# Side-chain swaps in a minibinder against UPF0102 protein Dshi_2830

The target was UPF0102 protein Dshi_2830 from Dinoroseobacter shibae.

Target sequence: MTIAVQTRDLSPLARARQARGTRAMLSGAAAEARVERAYRDRGCDVLATRWRGSGGEVDLIVRRGDLLVFVEVKSSASYTRAIESLSLAQLTRIQNTALEFLDRSPDLAGLEMRFDLAVVEGSGRFRVLANITM

Starting binder sequence: MNEKEEKLFKEFIILYLESVPDDDVFDDAKDIKKFFKYLLPKIKKGELNKEEIKKEIKKFVKIMRQ

Computed backbone of the complex, before any changes:
């Protein structure tokens, strides 16, 4: 028996902290569903979910009139990481994935493109940062 | 913007998001960037501390979300 095993078993408070840390997040599917509803409530039609291109995946693609919106969805725990990782390379990959989608969707040619970052809390509250490539 | 200014902008976005409520809203990053560029000379000169920047953000958000 090692000392590490005994240490692990001695701290009810450490176990309680661990449990609290894990229950703060929505599942990826629940977060995506919440965001989808937010865009539908604002008059968007959903064109695709979890659309996979050769260079990446887009969580949600919606349309409102002449506007086509590509959405990345994050839980609150990952929002800071998503902002910190925004780079020219990442934005280029998102834009290239969007162009791939358009190449396969000639009916959508000529629409204005927009790229959004959506964050959902455990409560279901959301926030969208629109135009992240501008 | 140069590399240093882009790092400051990312920090500014994080501070912006921490300073305003998550009330089922859409914020336009293009407008946030314009506001950041407006404040940037004072930030570079050290004329605004973190709390003063938060106050400016809250004023901006009130205007933007009307």
């Amino acid at each position: 028996m090692t000392i590490a095993v005994q240490t692990r078993d001695l701290s009810p408070l450490a176990r309680a902290r661990q449990a609290r840390g894990t229950r703060a997040m929505l599942s990826g599917a629940a977060a995506e569903a919440r965001v989808e509803r937010a865009y539908r409530d604002r008059g968007c039609d959903v064109l695709a979910t979890r659309w996979r291109g050769s260079g990446g995946e887009v969580d949600l693609i919606v349309r409102r009139g002449d506007l086509l919106v590509f959405v990345e969805v994050k839980s609150s725990a990952s929002y800071t990481r998503a902002i910190e990782s925004l780079s020219l390379a990442q934005l280029t990959r998102i834009q290239n994935t969007a162009l791939e989608f358009l190449d396969r969707s000639p009916d959508l040619a000529g629409l204005e493109m927009r790229f959004d970052l959506a964050v959902v809390e455990g409560s279901g509250r959301f926030r969208v940062l629109a135009n992240i490539t501008m | 913007m140069n590399e240093k200014e882009e790092k400051l902008f990312k920090e500014f976005i994080i501070l912006y998001l921490e300073s305003v409520p998550d009330d089922d809203v859409f914020d336009d990053a293009k407008d946030i960037k314009k506001f950041f560029k407006y404040l940037l000379p004072k930030i570079k000169k050290g004329e605004l501390n973190k709390e003063e920047i938060k106050k400016e953000i809250k004023k901006f958000v009130k205007i933007m979300r009307q």

All structures and binding effects here were predicted by a model, and experiments might show something different.

## Trial 1: I13W and D27Y

Judged against the starting design, the I13W and D27Y variant had a looser predicted hold on the target. In the binder's first helix, I13 had rested against target I83, and tryptophan also reached L86, L129 and I132. On the binder's strand, Y27 kept the backbone hydrogen bonds to target V128 and A130 but, being uncharged, lost the salt bridge to R127. Neither swap could be blamed separately, and the start remained the working design.

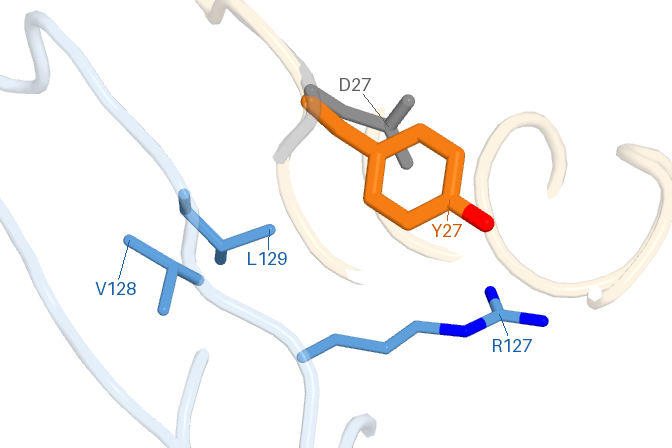
D27Y beside target R127, V128 and L129, with the old side chain gray, the new one orange and target residues blue. Dashes in these pictures mark polar contacts in a single prediction; some don't hold up in repeat predictions, and the text doesn't count them.

## Trial 2: F26M

Introducing F26M into the binder decreased its predicted affinity. The strand's phenylalanine had lain among target Y39, R42, F126 and V128. Methionine lost F126, while binder V25 and D27 lost their backbone bonds to target V128. The rigid ring may have steadied the strand pairing better than a flexible chain could. F26 stayed.

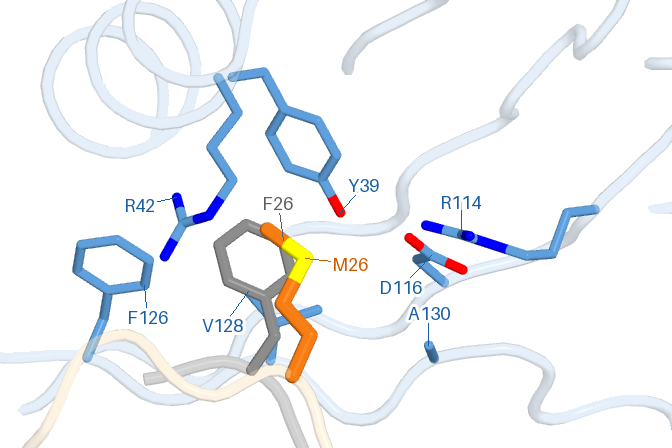
F26M among target Y39, R42, F126 and V128.

## Trial 3: D27E

With D27E, binding held steady in the model. Glutamate, one methylene longer, preserved both the salt bridge to target R127 and the backbone bonds to V128 and A130. Either acid apparently fitted, and the swap was not kept.

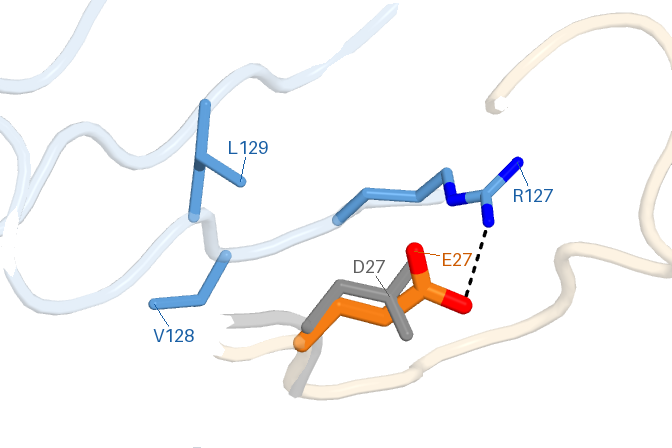
D27E near target R127, V128 and L129.

## Trial 4: V25P

The swap V25P tightened the binder's computed hold. In the loop before the strand, valine had shared a backbone hydrogen bond with target V128. The binder shifted, and proline nestled against target Y39, R42 and V128, its backbone bonding to R114. Binder L17 gained contact with target L129, while binder D27 lost its salt bridge.

Proline restricts the backbone, so it may have favored a useful loop shape. V25P entered the working design.

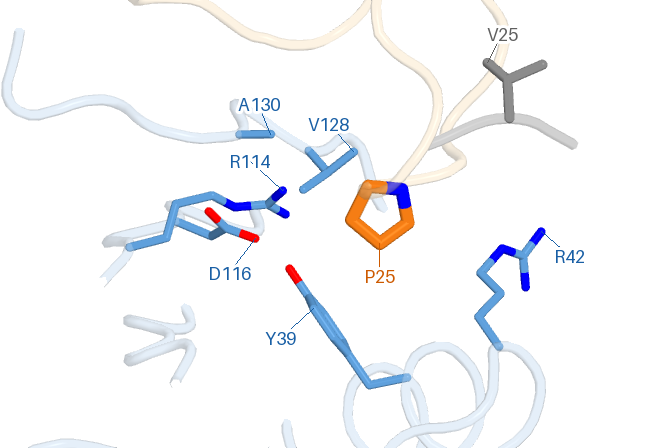
V25P near target Y39, R42, R114 and V128, with the old binder laid onto the new pose.

## Trial 5: I14V

In the model, I14V appeared to leave the binder no better or worse at binding. The smaller side chain in the first helix kept target I83 but lost T80, and binder E18 picked up target Y79. The T80 contact seemed dispensable or replaceable. I14 was retained.

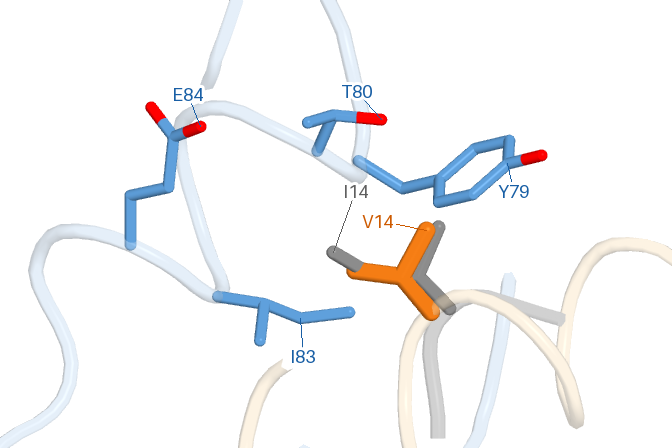
I14V beside target Y79, T80, I83 and E84.

## Trial 6: F9Y and P25Y

Together, F9Y and P25Y made predicted binding about the same. Position 9 in the first helix lost its contact with target M134. As the binder shifted, Y25 traded proline's contacts for backbone bonds to target F126 and V128 and contact with R127, while binder K10 lost its bonds to target E84 and L86. Gains and losses may have balanced, and neither swap was kept.

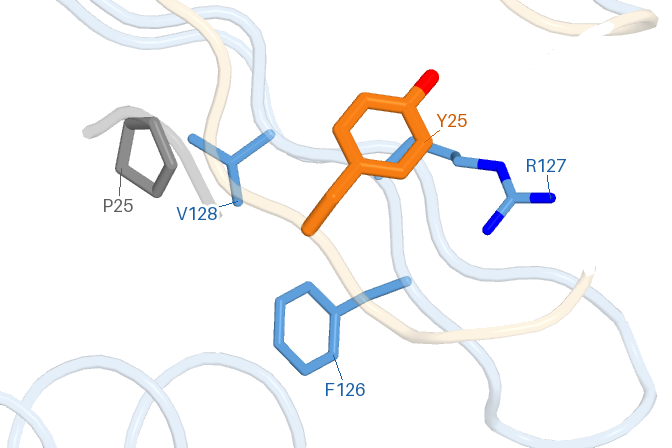
P25Y near target F126, R127 and V128, with the old binder laid onto the new pose.

## Trial 7: D23G

Compared with the working design, the D23G variant's modelled hold was neither firmer nor looser. The loop aspartate had touched target F126 and formed a salt bridge with R127, whereas glycine only grazed R42. That charge pair probably contributed little overall, as is common where water competes for the charges. D23 stayed.

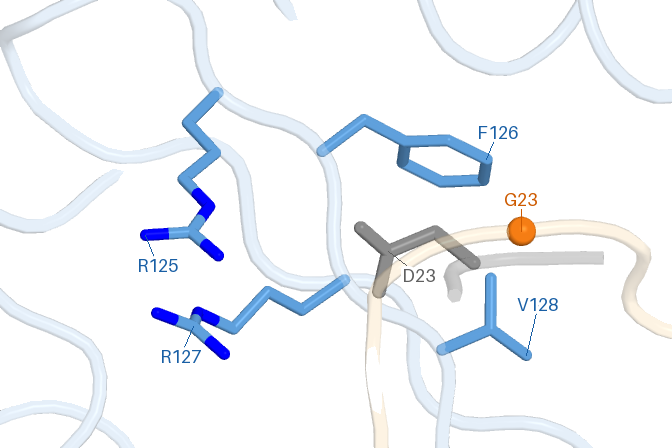
D23G beside target R125, F126 and R127.

## Trial 8: D23S

Introducing D23S left the predicted affinity essentially unchanged. Serine maintained contact with target F126 but gave up R127, again suggesting that this loop position did not need a negative charge. The swap was set aside.

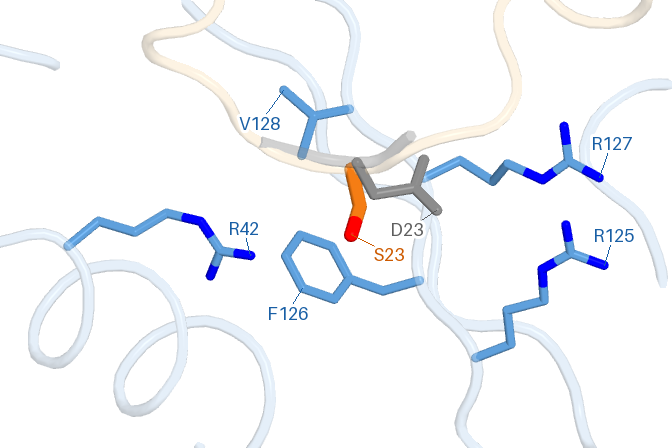
D23S near target R42, F126 and R127.

## Trial 9: P21Y

When P21Y was tried, binding rose in the model. Proline and tyrosine alike only brushed target R125 and R127 from the binder's loop, so direct contacts did not explain the gain. Elsewhere, binder Y16 met target L129 and binder F26 met target L67, perhaps through a change in loop shape. P21Y joined V25P in the working design.

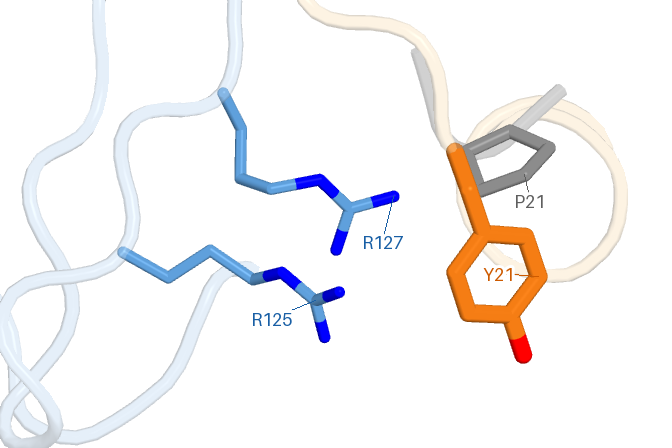
P21Y near target R125 and R127.

## Trial 10: L17I and D27L

The combined effect of L17I and D27L was a tighter predicted hold. In the first helix, L17 had touched target Y79, I83 and L129 and bonded through its backbone to R127. After a shift in pose, I17 touched only Y79.

Binder D27 had by now no stable contact, but L27 restored the backbone bonds to target V128 and A130 and leaned against L129. Binder P25 also paired with the backbone of target V128. Renewed strand pairing beside a hydrophobic contact was a plausible cause, although neither swap was tested alone. Both were carried forward.

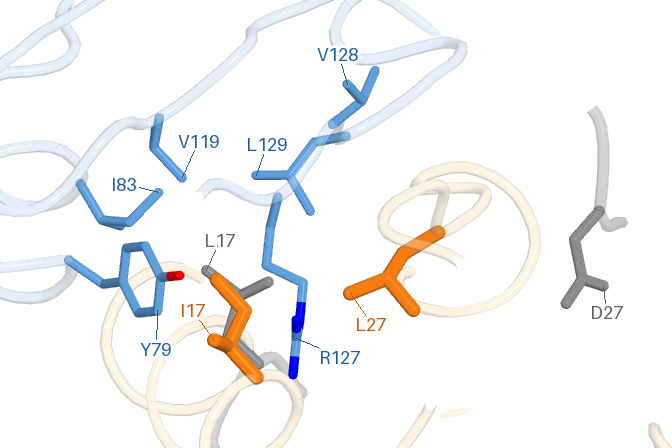
L17I and D27L with target Y79, I83, V128 and L129.

## Trial 11: K30W

K30W appeared to leave the modelled binder neither better nor worse at binding. In the second helix, lysine had lain against target N131 and M134. Tryptophan kept only M134, and binder D28 lost its hydrogen bond to target N131. The large ring found no new partner and was not adopted.

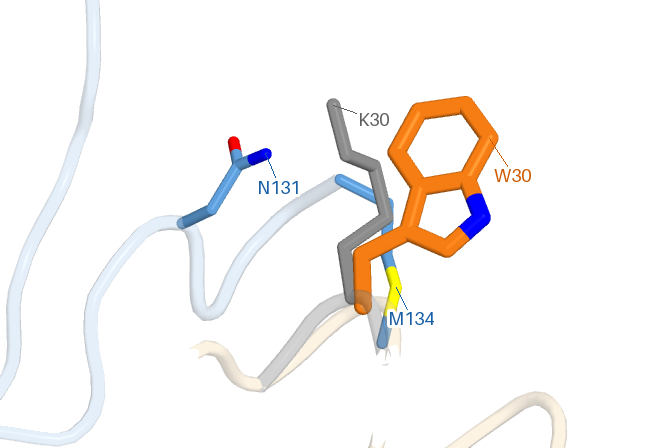
K30W beside target N131 and M134.

## Trial 12: F9Y

F9Y alone made no real difference to computed binding. Neither ring at this first-helix position had lasting contact with the target, so the added hydroxyl presumably had nothing there to bond with. F9 remained.

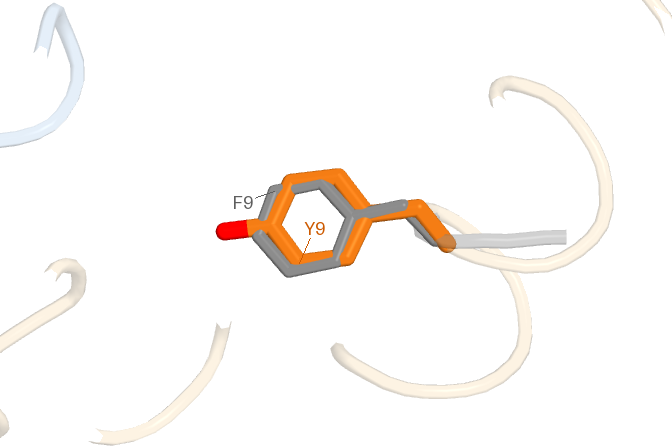
F9Y, with no target residue close enough to be drawn.

## Trial 13: I13V and I14W

Judged against the working design, the I13V and I14W variant had a far looser predicted hold. Binder I13 had touched target I83 and L129, whereas valine touched only L86. Binder W14 kept target I83 but exchanged T80 for Y79. Binder K10 also lost its hydrogen bonds to the backbone of target E84 and L86, and binder L27 lost target L129.

Shrinking one side chain while enlarging its neighbor may have unseated the first helix, though their separate effects were unknown. New salt bridges from binder D22 to target R125 and R127 did not compensate, and both isoleucines stayed.

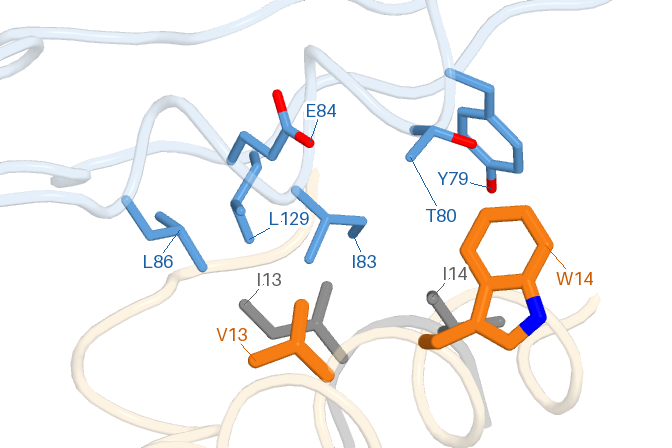
I13V and I14W among target Y79, T80, I83, L86 and L129.

## Trial 14: E6Q and K30T

Introducing E6Q and K30T left the expected affinity about where it was. In the first helix, E6 had made no persistent contact, and glutamine merely skimmed target L88. Binder T30 gave up target M134 and hydrogen-bonded to N131 as binder D28 lost its own bond there, possibly an even trade. Neither swap was kept.

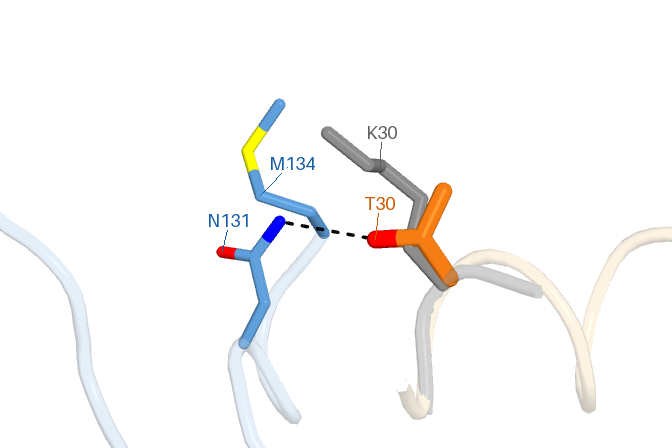
K30T beside target N131 and M134.

## Trial 15: E18T

With E18T, modelled binding stayed level. Glutamate had only glanced off target T80, and threonine was similarly marginal beside Y79. This first-helix position seemed too peripheral for its charge to matter, and E18 stayed.

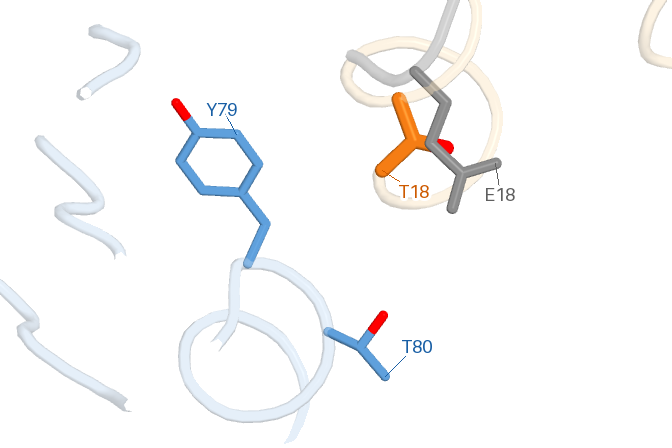
E18T near target Y79 and T80.

## Trial 16: K30Q

The swap K30Q left the predicted hold neither tighter nor looser. Glutamine lost target M134 but hydrogen-bonded to T133 and the backbone of N131, while binder D28 again lost its bond to target N131. Exposed hydrogen bonds largely replace bonds to water, which may explain the lack of benefit. K30 was retained.

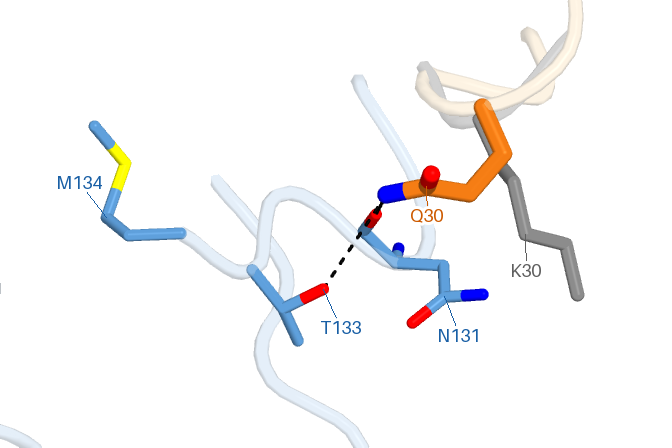
K30Q with target N131, T133 and M134.

## Trial 17: K55E

In the model, K55E seemed neither to help nor to harm binding. Neither lysine nor glutamate engaged the target from the binder's third helix, which probably explained why even a charge reversal was tolerated. The working design was unchanged.

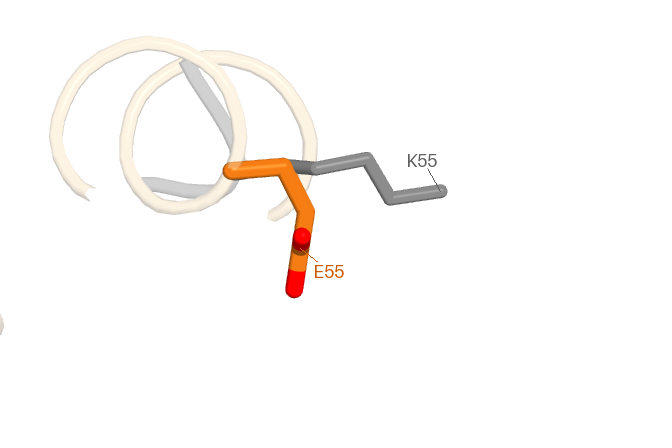
K55E, with no target residue near enough to be shown.

## Trial 18: I17W

I17W made predicted binding weaker. Isoleucine had touched only target Y79, while tryptophan also reached I83, V119, R127 and L129. However, binder L27 lost target L129, binder A29 lost target I132, and binder K10 lost its bond to target E84. The bulky ring apparently won its contacts at the expense of the surrounding fit, and it was dropped.

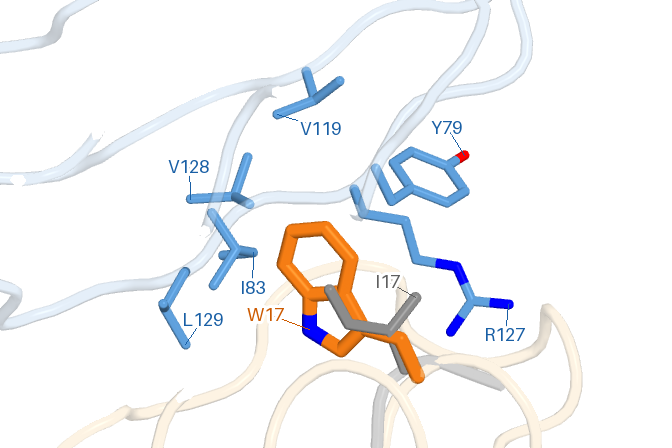
I17W among target Y79, I83, V119, R127 and L129.

## The final design: P21Y, V25P, L17I and D27L

The best design emerged from trial 10 and carried L17I, P21Y, V25P and D27L. It was predicted to bind far better than the start, with a confidently modelled interface.

Final binder sequence: MNEKEEKLFKEFIILYIESVYDDDPFLDAKDIKKFFKYLLPKIKKGELNKEEIKKEIKKFVKIMRQ

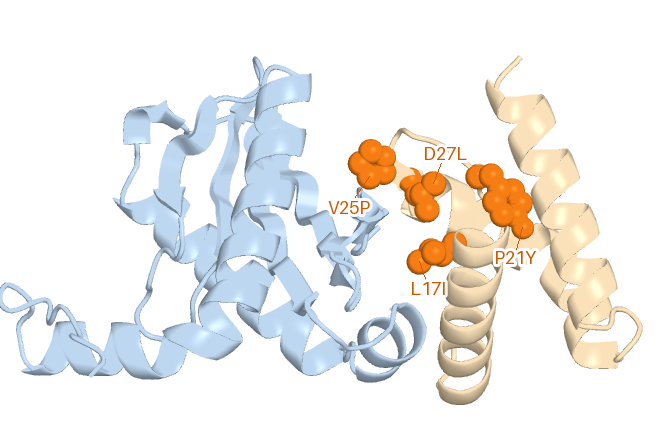
The whole final complex, with the target pale blue, the binder pale orange and side chains that differ from the start as orange spheres.

## What this target wanted from a binder

The predictions favored backbone pairing of binder positions 25, 27 and 29 with target V128 and A130. Aromatic F26, lying against target A38, Y39, R42 and V128, did better than methionine. Hydrophobic L27 beside target L129 was favored together with I17. In the binder's loop, P25 and Y21 each improved predicted binding, possibly through backbone shape, although Y25 did about as well as proline in a paired swap.

Along the first helix, the predictions favored medium-sized aliphatic side chains: binder I13, I14 and I17 covered target Y79, T80, I83 and L129. Binder K10, never itself swapped, bonded to the backbone of target E84 and L86.

The main thing to avoid was bulk on that helix face, since every variant with tryptophan at 13, 14 or 17 had weaker predicted binding, though only I17W was tested alone. Salt bridges to target R127 appeared optional, and the swaps tried at binder positions 6, 9, 18, 23, 30 and 55 made little predicted difference.